# Swapping side chains on a minibinder for a Dabb family protein

The target was a Dabb family protein from a Clostridiales bacterium.

Target sequence: MVRHIVAWDFREEYSDDEQKMYGDKIKRELENLKNLIEGIVSIEVLTKAMFSSDADILLDCIFEDEEAYKVYQSHPEHQRVATYVVRPRTCNRKCFDYYMD

Starting binder: NNMSLKELQVAFVKMKQEYGKVPGVAKDMAAMHKRLEKADSDTSEKEIEKLVKDFKALLAKAKAKKANQ

Predicted complex (target, then binder):
């Protein structure tokens, strides 16, 4: 299995209501990819960052194998969410990819 | 026709994947990308219909230009 973790900040200093609205949409759209893309073992998005967090949003995703992860990377549904849902509202993307046992 | 915004966004991603390197379409694709970035749940049905029509025209143009390579 492969683990793919991504951290982002919100692109701007949004109001609390805006952060909730944009965060909820990012979480919903990314987590729904499990229903649209084969080979996702689990997917969770965390948006309620504590003040001690260095990032605003975290994706934690596990794929069956490297091939499933490669299919996800180019998948039109993932690219739609990345391009039109995540990227307009986020910046400072950091990615952490690891083999799991 | 009656594509939702989400369906249009997916269709545009697929078009860029297949035709994005075809000469003569880059400017039109960049323009449509910017329109789709601005679109959201508040975008009128009429504007969505216009986006769909313009997408279909751009797809037809991209197909024709690729066929002439």
């Amino acid at each position: 299995m492969v683990r793919h973790i991504v951290a982002w900040d919100f692109r701007e200093e949004y109001s609390d209501d805006e952060q909730k609205m944009y965060g909820d949409k990012i979480k919903r759209e990314l987590e729904n990819l499990k229903n649209l893309i084969e080979g996702i073992v689990s997917i969770e998005v965390l948006t309620k960052a504590m003040f001690s967090s260095d990032a605003d949003i975290l994706l934690d995703c596990i794929f069956e194998d490297e091939e499933a992860y490669k299919v996800y990377q180019s998948h039109p549904e993932h690219q739609r969410v990345a391009t039109y849902v995540v990227r307009p509202r986020t910046c400072n993307r950091k990615c952490f990819d690891y083999y799991m046992d | 026709n009656n594509m939702s915004l989400k369906e249009l966004q997916v269709a545009f991603v697929k078009m860029k994947q297949e035709y994005g390197k075809v000469p003569g379409v880059a400017k039109d694709m960049a323009a449509m990308h910017k329109r789709l970035e601005k679109a959201d749940s508040d975008t009128s049905e009429k504007e969505i219909e216009k986006l769909v029509k313009d997408f279909k025209a751009l797809l037809a143009k991209a197909k024709a230009k690729k066929a002439n390579q």

Every structure and effect reported here came from a computer prediction, not a measurement.

## 1. His33Asp

His33, on the binder's second helix, only grazed the target's Thr83 and Tyr84. When His33Asp was applied, predicted binding went up. The aspartate made a hydrogen bond to Tyr84, so the gain probably came from turning a glancing contact into a specific polar one. This variant became the running best.

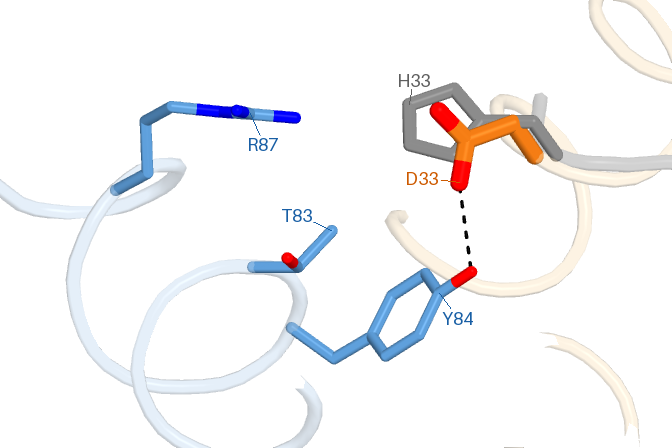
His33Asp beside the target's Thr83, Tyr84 and Arg87, with the old side chain in gray, the new one in orange and target residues in blue. Throughout, dashed lines are the polar contacts of just the one model drawn; the description keeps to bonds found in a majority of the models.

## 2. Lys6Ser

Lys6, on the binder's first helix, formed a salt bridge with the target's Glu29 and rested against Arg80, a like charge. The computed verdict on Lys6Ser was that binding held about steady. Serine kept the Arg80 contact while shedding both the attraction and the repulsion, which may have roughly cancelled. The running best kept its lysine.

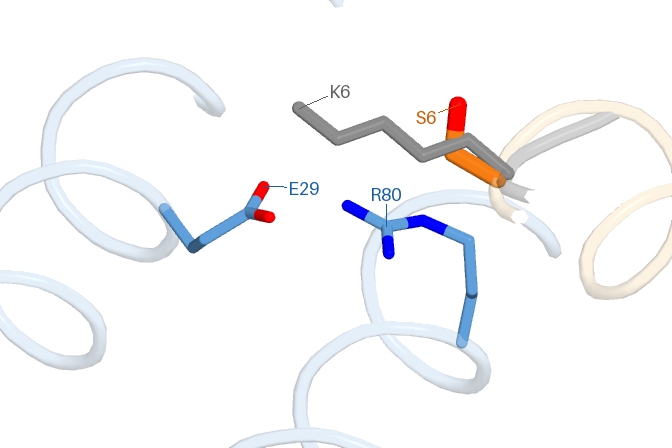
Lys6Ser with the target's Glu29 and Arg80.

## 3. Glu37Lys

The binder's Glu37 lay against the target's Tyr84 from the second helix. With Glu37Lys in place, modeled binding fell. Lysine still touched Tyr84, so the contacts alone did not explain the drop. A positive charge may have been a poor match for this arginine-rich stretch of the target. Glu37 stayed.

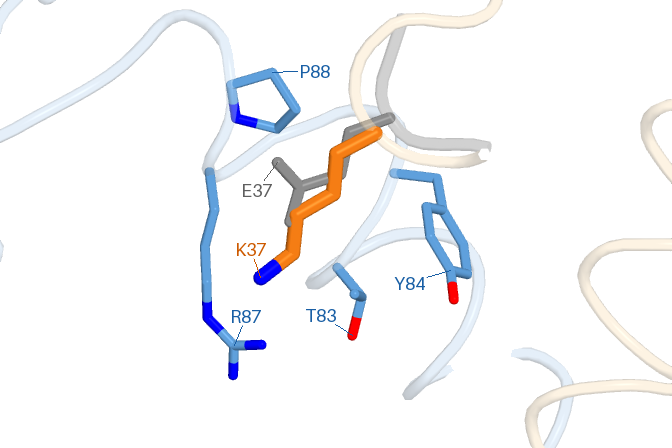
Glu37Lys near the target's Thr83, Tyr84, Arg87 and Pro88.

## 4. Gln9Gly

In the running best, Gln9 on the first helix hydrogen-bonded to the target's Arg80 and nestled against both Arg80 and Tyr84. The prediction was that Gln9Gly greatly weakened binding, and no reliable bound arrangement emerged. Glycine has no side chain to make those contacts and also tends to destabilize helices, either of which could have contributed. The swap was dropped.

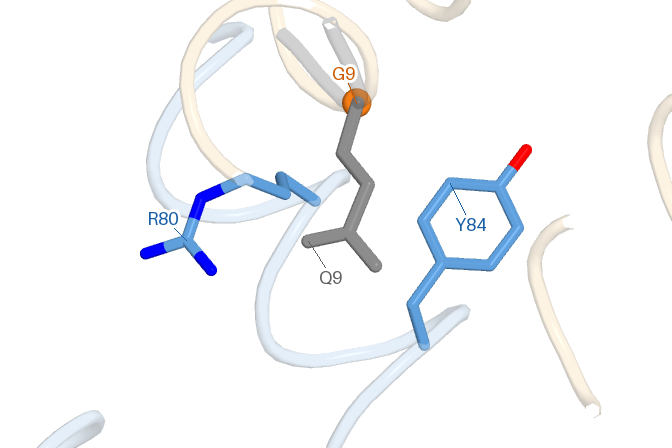
Gln9Gly with the target's Arg80 and Tyr84.

## 5. Lys6Leu

This swap put leucine in place of the binder lysine that paired with the target's Glu29 and leaned on Arg80. For the Lys6Leu variant, predicted affinity fell far below that of the running best, and the binder could not be placed with confidence. Losing the salt bridge was unlikely to be the whole cause, since serine had lost it harmlessly. More plausibly, a greasy, branched side chain sat badly between two charged target residues. Lys6 was retained.

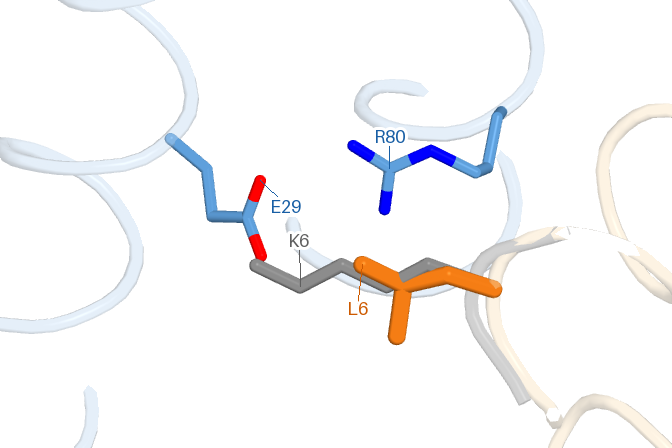
Lys6Leu alongside the target's Glu29 and Arg80.

## 6. Phe12Ile

Phe12, on the binder's first helix, made only faint contact with the target's Tyr84. The modeled complex suggested that Phe12Ile loosened binding. Isoleucine brushed Tyr84 just as lightly, but the binder's Glu37 traded its contact with Tyr84 for one with the target's Pro88. That shift hinted that the phenyl ring helped position the binder's helices, so Phe12 may have mattered indirectly. It remained in the design.

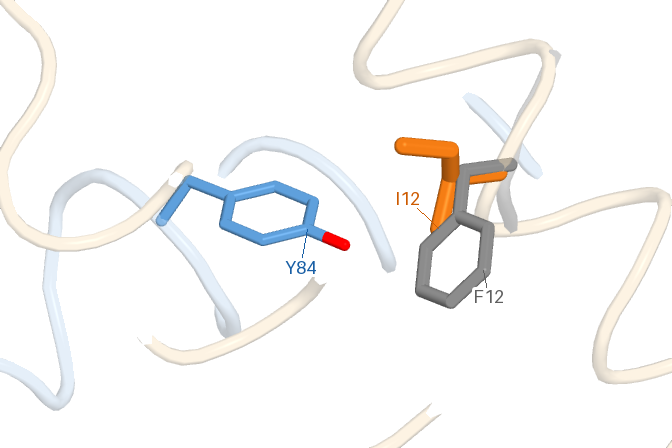
Phe12Ile next to the target's Tyr84.

## 7. Gln9Arg

Here arginine replaced the binder's Gln9, which hydrogen-bonded to the target's Arg80 and also touched Tyr84. Once Gln9Arg was applied, predicted binding went down sharply, leaving no trustworthy complex to inspect. A longer, positive side chain would probably have crowded and repelled Arg80. Together with the glycine result, this suggested that the site depended on glutamine's size and neutral amide, and Gln9 was kept.

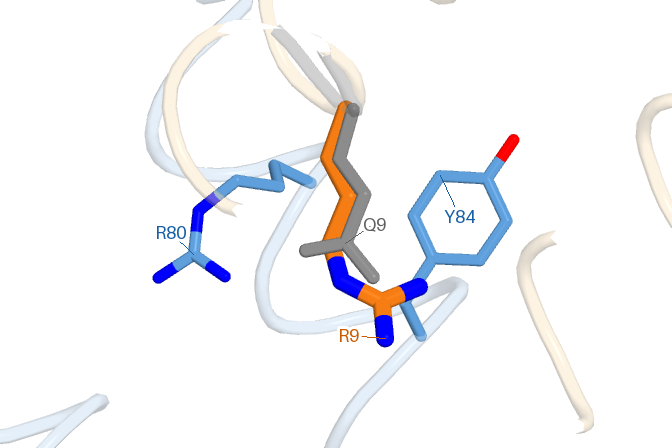
Gln9Arg, laid onto the earlier design's pose, with the target's Arg80 and Tyr84.

## 8. Leu36Tyr

Leu36, on the binder's second helix, pressed against the target's Tyr84. The computed verdict on Leu36Tyr was that binding worsened. The new ring still met Tyr84, and the binder's Glu37 picked up a contact with the target's Pro88. Those contacts gave no obvious reason for a loss, though a rigid ring may have fitted less neatly than leucine. The running best was unchanged.

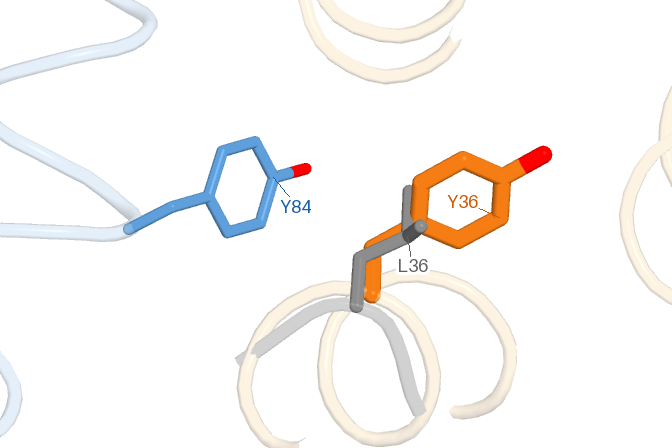
Leu36Tyr against the target's Tyr84.

## 9. Leu36Trp

The same binder leucine, whose partner on the target was Tyr84, was next swapped for tryptophan. With Leu36Trp in place, modeled binding fell. The contacts echoed the tyrosine variant, with Tyr84 still engaged and the binder's Glu37 reaching the target's Pro88. Both aromatics fared worse than leucine, which pointed to a preference for a compact aliphatic side chain. Leu36 stayed.

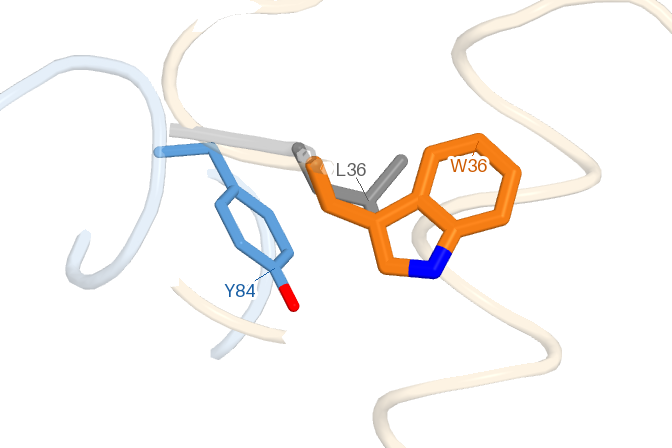
Leu36Trp against the target's Tyr84.

## 10. Asp40Glu

Asp40, farther along the binder's second helix, had no lasting contact with the target. The prediction was that Asp40Glu strengthened binding. Glu40 formed a salt bridge and a backbone hydrogen bond with the target's Lys25, and lay against Lys25 and Val85. The binder's Glu37 also gained a contact with the target's Pro88.

One extra methylene apparently brought the same negative charge within reach of a partner, outweighing its new proximity to the target's acidic Glu29. This variant became the running best, carrying Asp33 and Glu40.

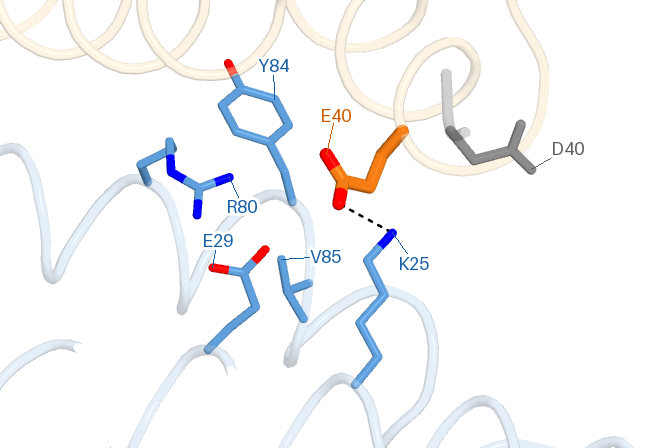
Asp40Glu among the target's Lys25, Glu29, Arg80, Tyr84 and Val85.

## 11. Glu37Arg

The binder's Glu37 now touched both Tyr84 and Pro88 of the target. For the Glu37Arg variant, predicted affinity fell relative to the running best. Arginine kept Tyr84, lost Pro88 and came close to the target's positive Arg87. The binder's Glu40 no longer sat near the target's Glu29, but any relief there was evidently not enough. As with lysine, the reversed charge was a likely culprit, and the swap was discarded.

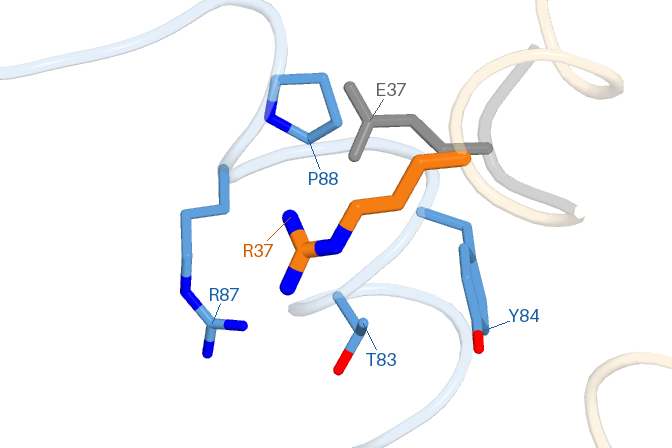
Glu37Arg near the target's Thr83, Tyr84, Arg87 and Pro88.

## 12. Asp33Leu

The binder's Asp33 had been hydrogen-bonding to the target's Tyr84 since the first variant. The modeled complex suggested that Asp33Leu loosened binding drastically, and the binder's placement became uncertain. Leucine is similar to aspartate in shape, but its side chain cannot hydrogen-bond. Histidine had been workable without that bond, so putting a purely hydrophobic group at a polar spot probably added to the damage. Asp33 was kept.

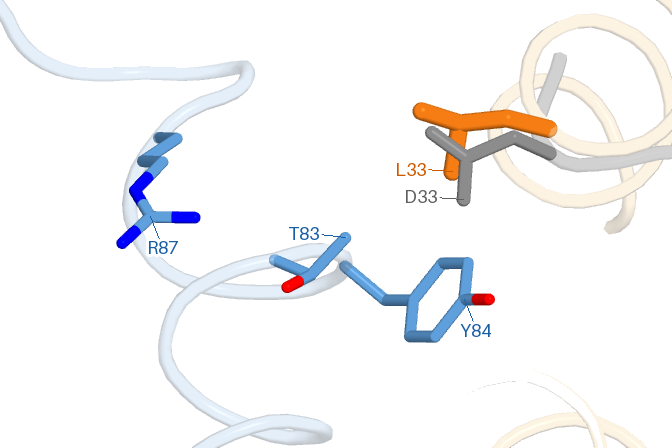
Asp33Leu with the target's Thr83, Tyr84 and Arg87.

## 13. Ser41Trp

Ser41, on the binder's second helix, just skimmed Arg89 in a target loop. When Ser41Trp was applied, predicted binding went up by a large margin. Tryptophan settled against the target's Tyr22, Lys25, Val85 and Arg89 and made a hydrogen bond to the backbone of Tyr84.

The indole seemed to fill a space that serine had left empty. Its broad face suits aromatic and aliphatic neighbors, including the hydrocarbon stems of lysine and arginine, while its NH can donate to a backbone carbonyl. Trp41 joined Asp33 and Glu40 in the running best.

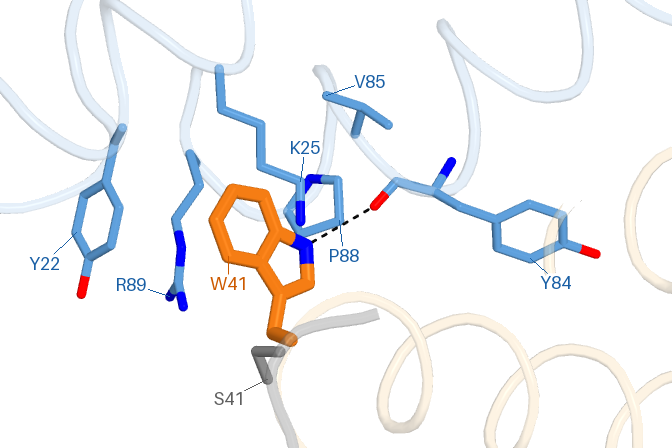
Ser41Trp among the target's Tyr22, Lys25, Tyr84, Val85, Pro88 and Arg89.

## 14. Lys6Ser

Serine was tried at binder position 6 in the updated design, where Lys6 still paired with the target's Glu29 and lay against Arg80. The computed verdict on Lys6Ser was again roughly steady binding. Serine kept only the Arg80 contact, reinforcing the idea that the lysine's charge brought little net benefit. The swap was not carried forward.

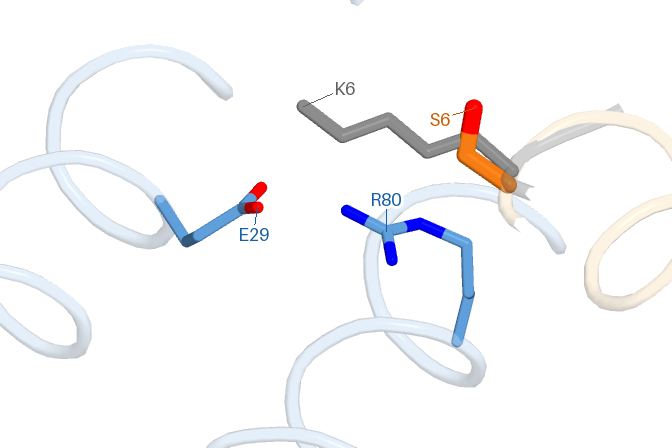
Lys6Ser beside the target's Glu29 and Arg80.

## 15. Glu37Lys

The binder's Glu37, resting on the target's Tyr84 and Pro88, was swapped for lysine, this time with Glu40 and Trp41 present. With Glu37Lys in place, modeled binding fell steeply. Lysine kept both contacts and added the target's Thr83. However, the binder's Glu40 lost its backbone hydrogen bond with the target's Lys25, along with a salt bridge it had by then formed with Arg80. The reversed charge seemed to unsettle a neighboring anchor, which might explain the larger cost. Glu37 stayed.

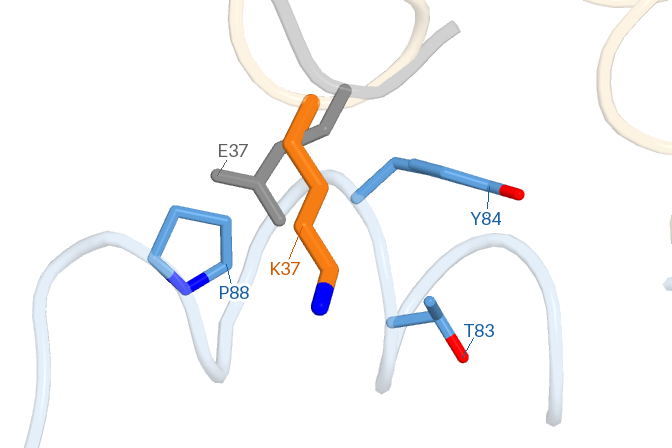
Glu37Lys with the target's Thr83, Tyr84 and Pro88.

## 16. Gly20Glu

Gly20 sat in a binder loop and made no consistent contact with the target. The prediction was that Gly20Glu left binding about unchanged. Glutamate found no partner either, probably because it lay too far away. The salt bridge between the binder's Lys6 and the target's Glu29 disappeared at no evident cost, in keeping with the serine variants. The swap was not adopted.

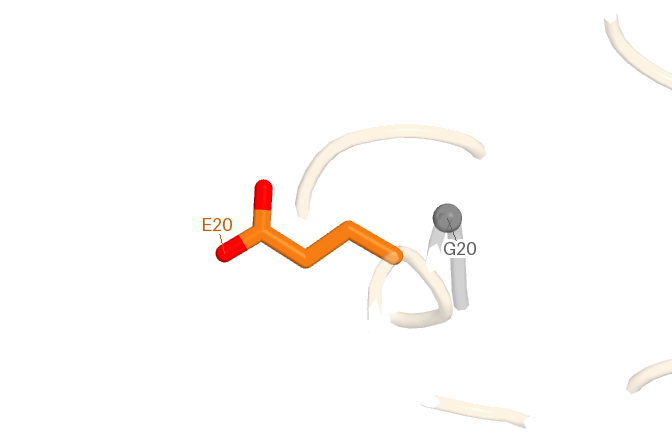
Gly20Glu, with no target residue close enough to be drawn.

## The final design and what the target wanted

The best design overall was the one from variant 13, combining His33Asp, Asp40Glu and Ser41Trp. Its predicted binding was far better than the starting binder's, and its interface was modeled with confidence.

Final binder: NNMSLKELQVAFVKMKQEYGKVPGVAKDMAAMDKRLEKAEWDTSEKEIEKLVKDFKALLAKAKAKKANQ

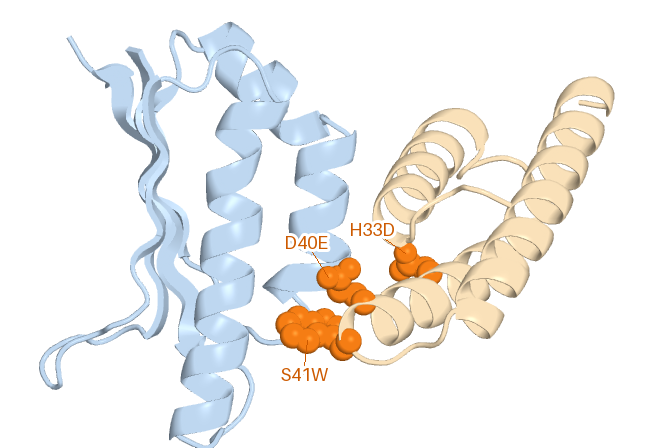
The whole final complex, with the target in pale blue, the binder in pale orange and side chains that differ from the start as orange spheres.

The predictions favored a binder gathered around the target's Arg80 and Tyr84. On the binder's first helix, they favored Gln9 for its neutral, hydrogen-bonding amide and Phe12, probably for support. Position 6 accepted polar lysine or serine. The binder's Val10, Val13, Lys14 and Gln17 together covered the target's Ser74, Pro76, Gln79 and Arg80, but were never varied.

On the second helix, the predictions favored a short hydrogen-bond acceptor at 33, a compact leucine at 36 and glutamate at 37, all meeting the target's Tyr84. Position 40 did better with an acid long enough to reach the target's Lys25. The largest gain came from tryptophan at 41, among the target's Tyr22, Lys25, Val85 and Arg89.

The binder swaps that the predictions argued against were leucine at 6 or 33, glycine or arginine at 9, isoleucine at 12, bulky aromatics at 36 and a positive charge at 37.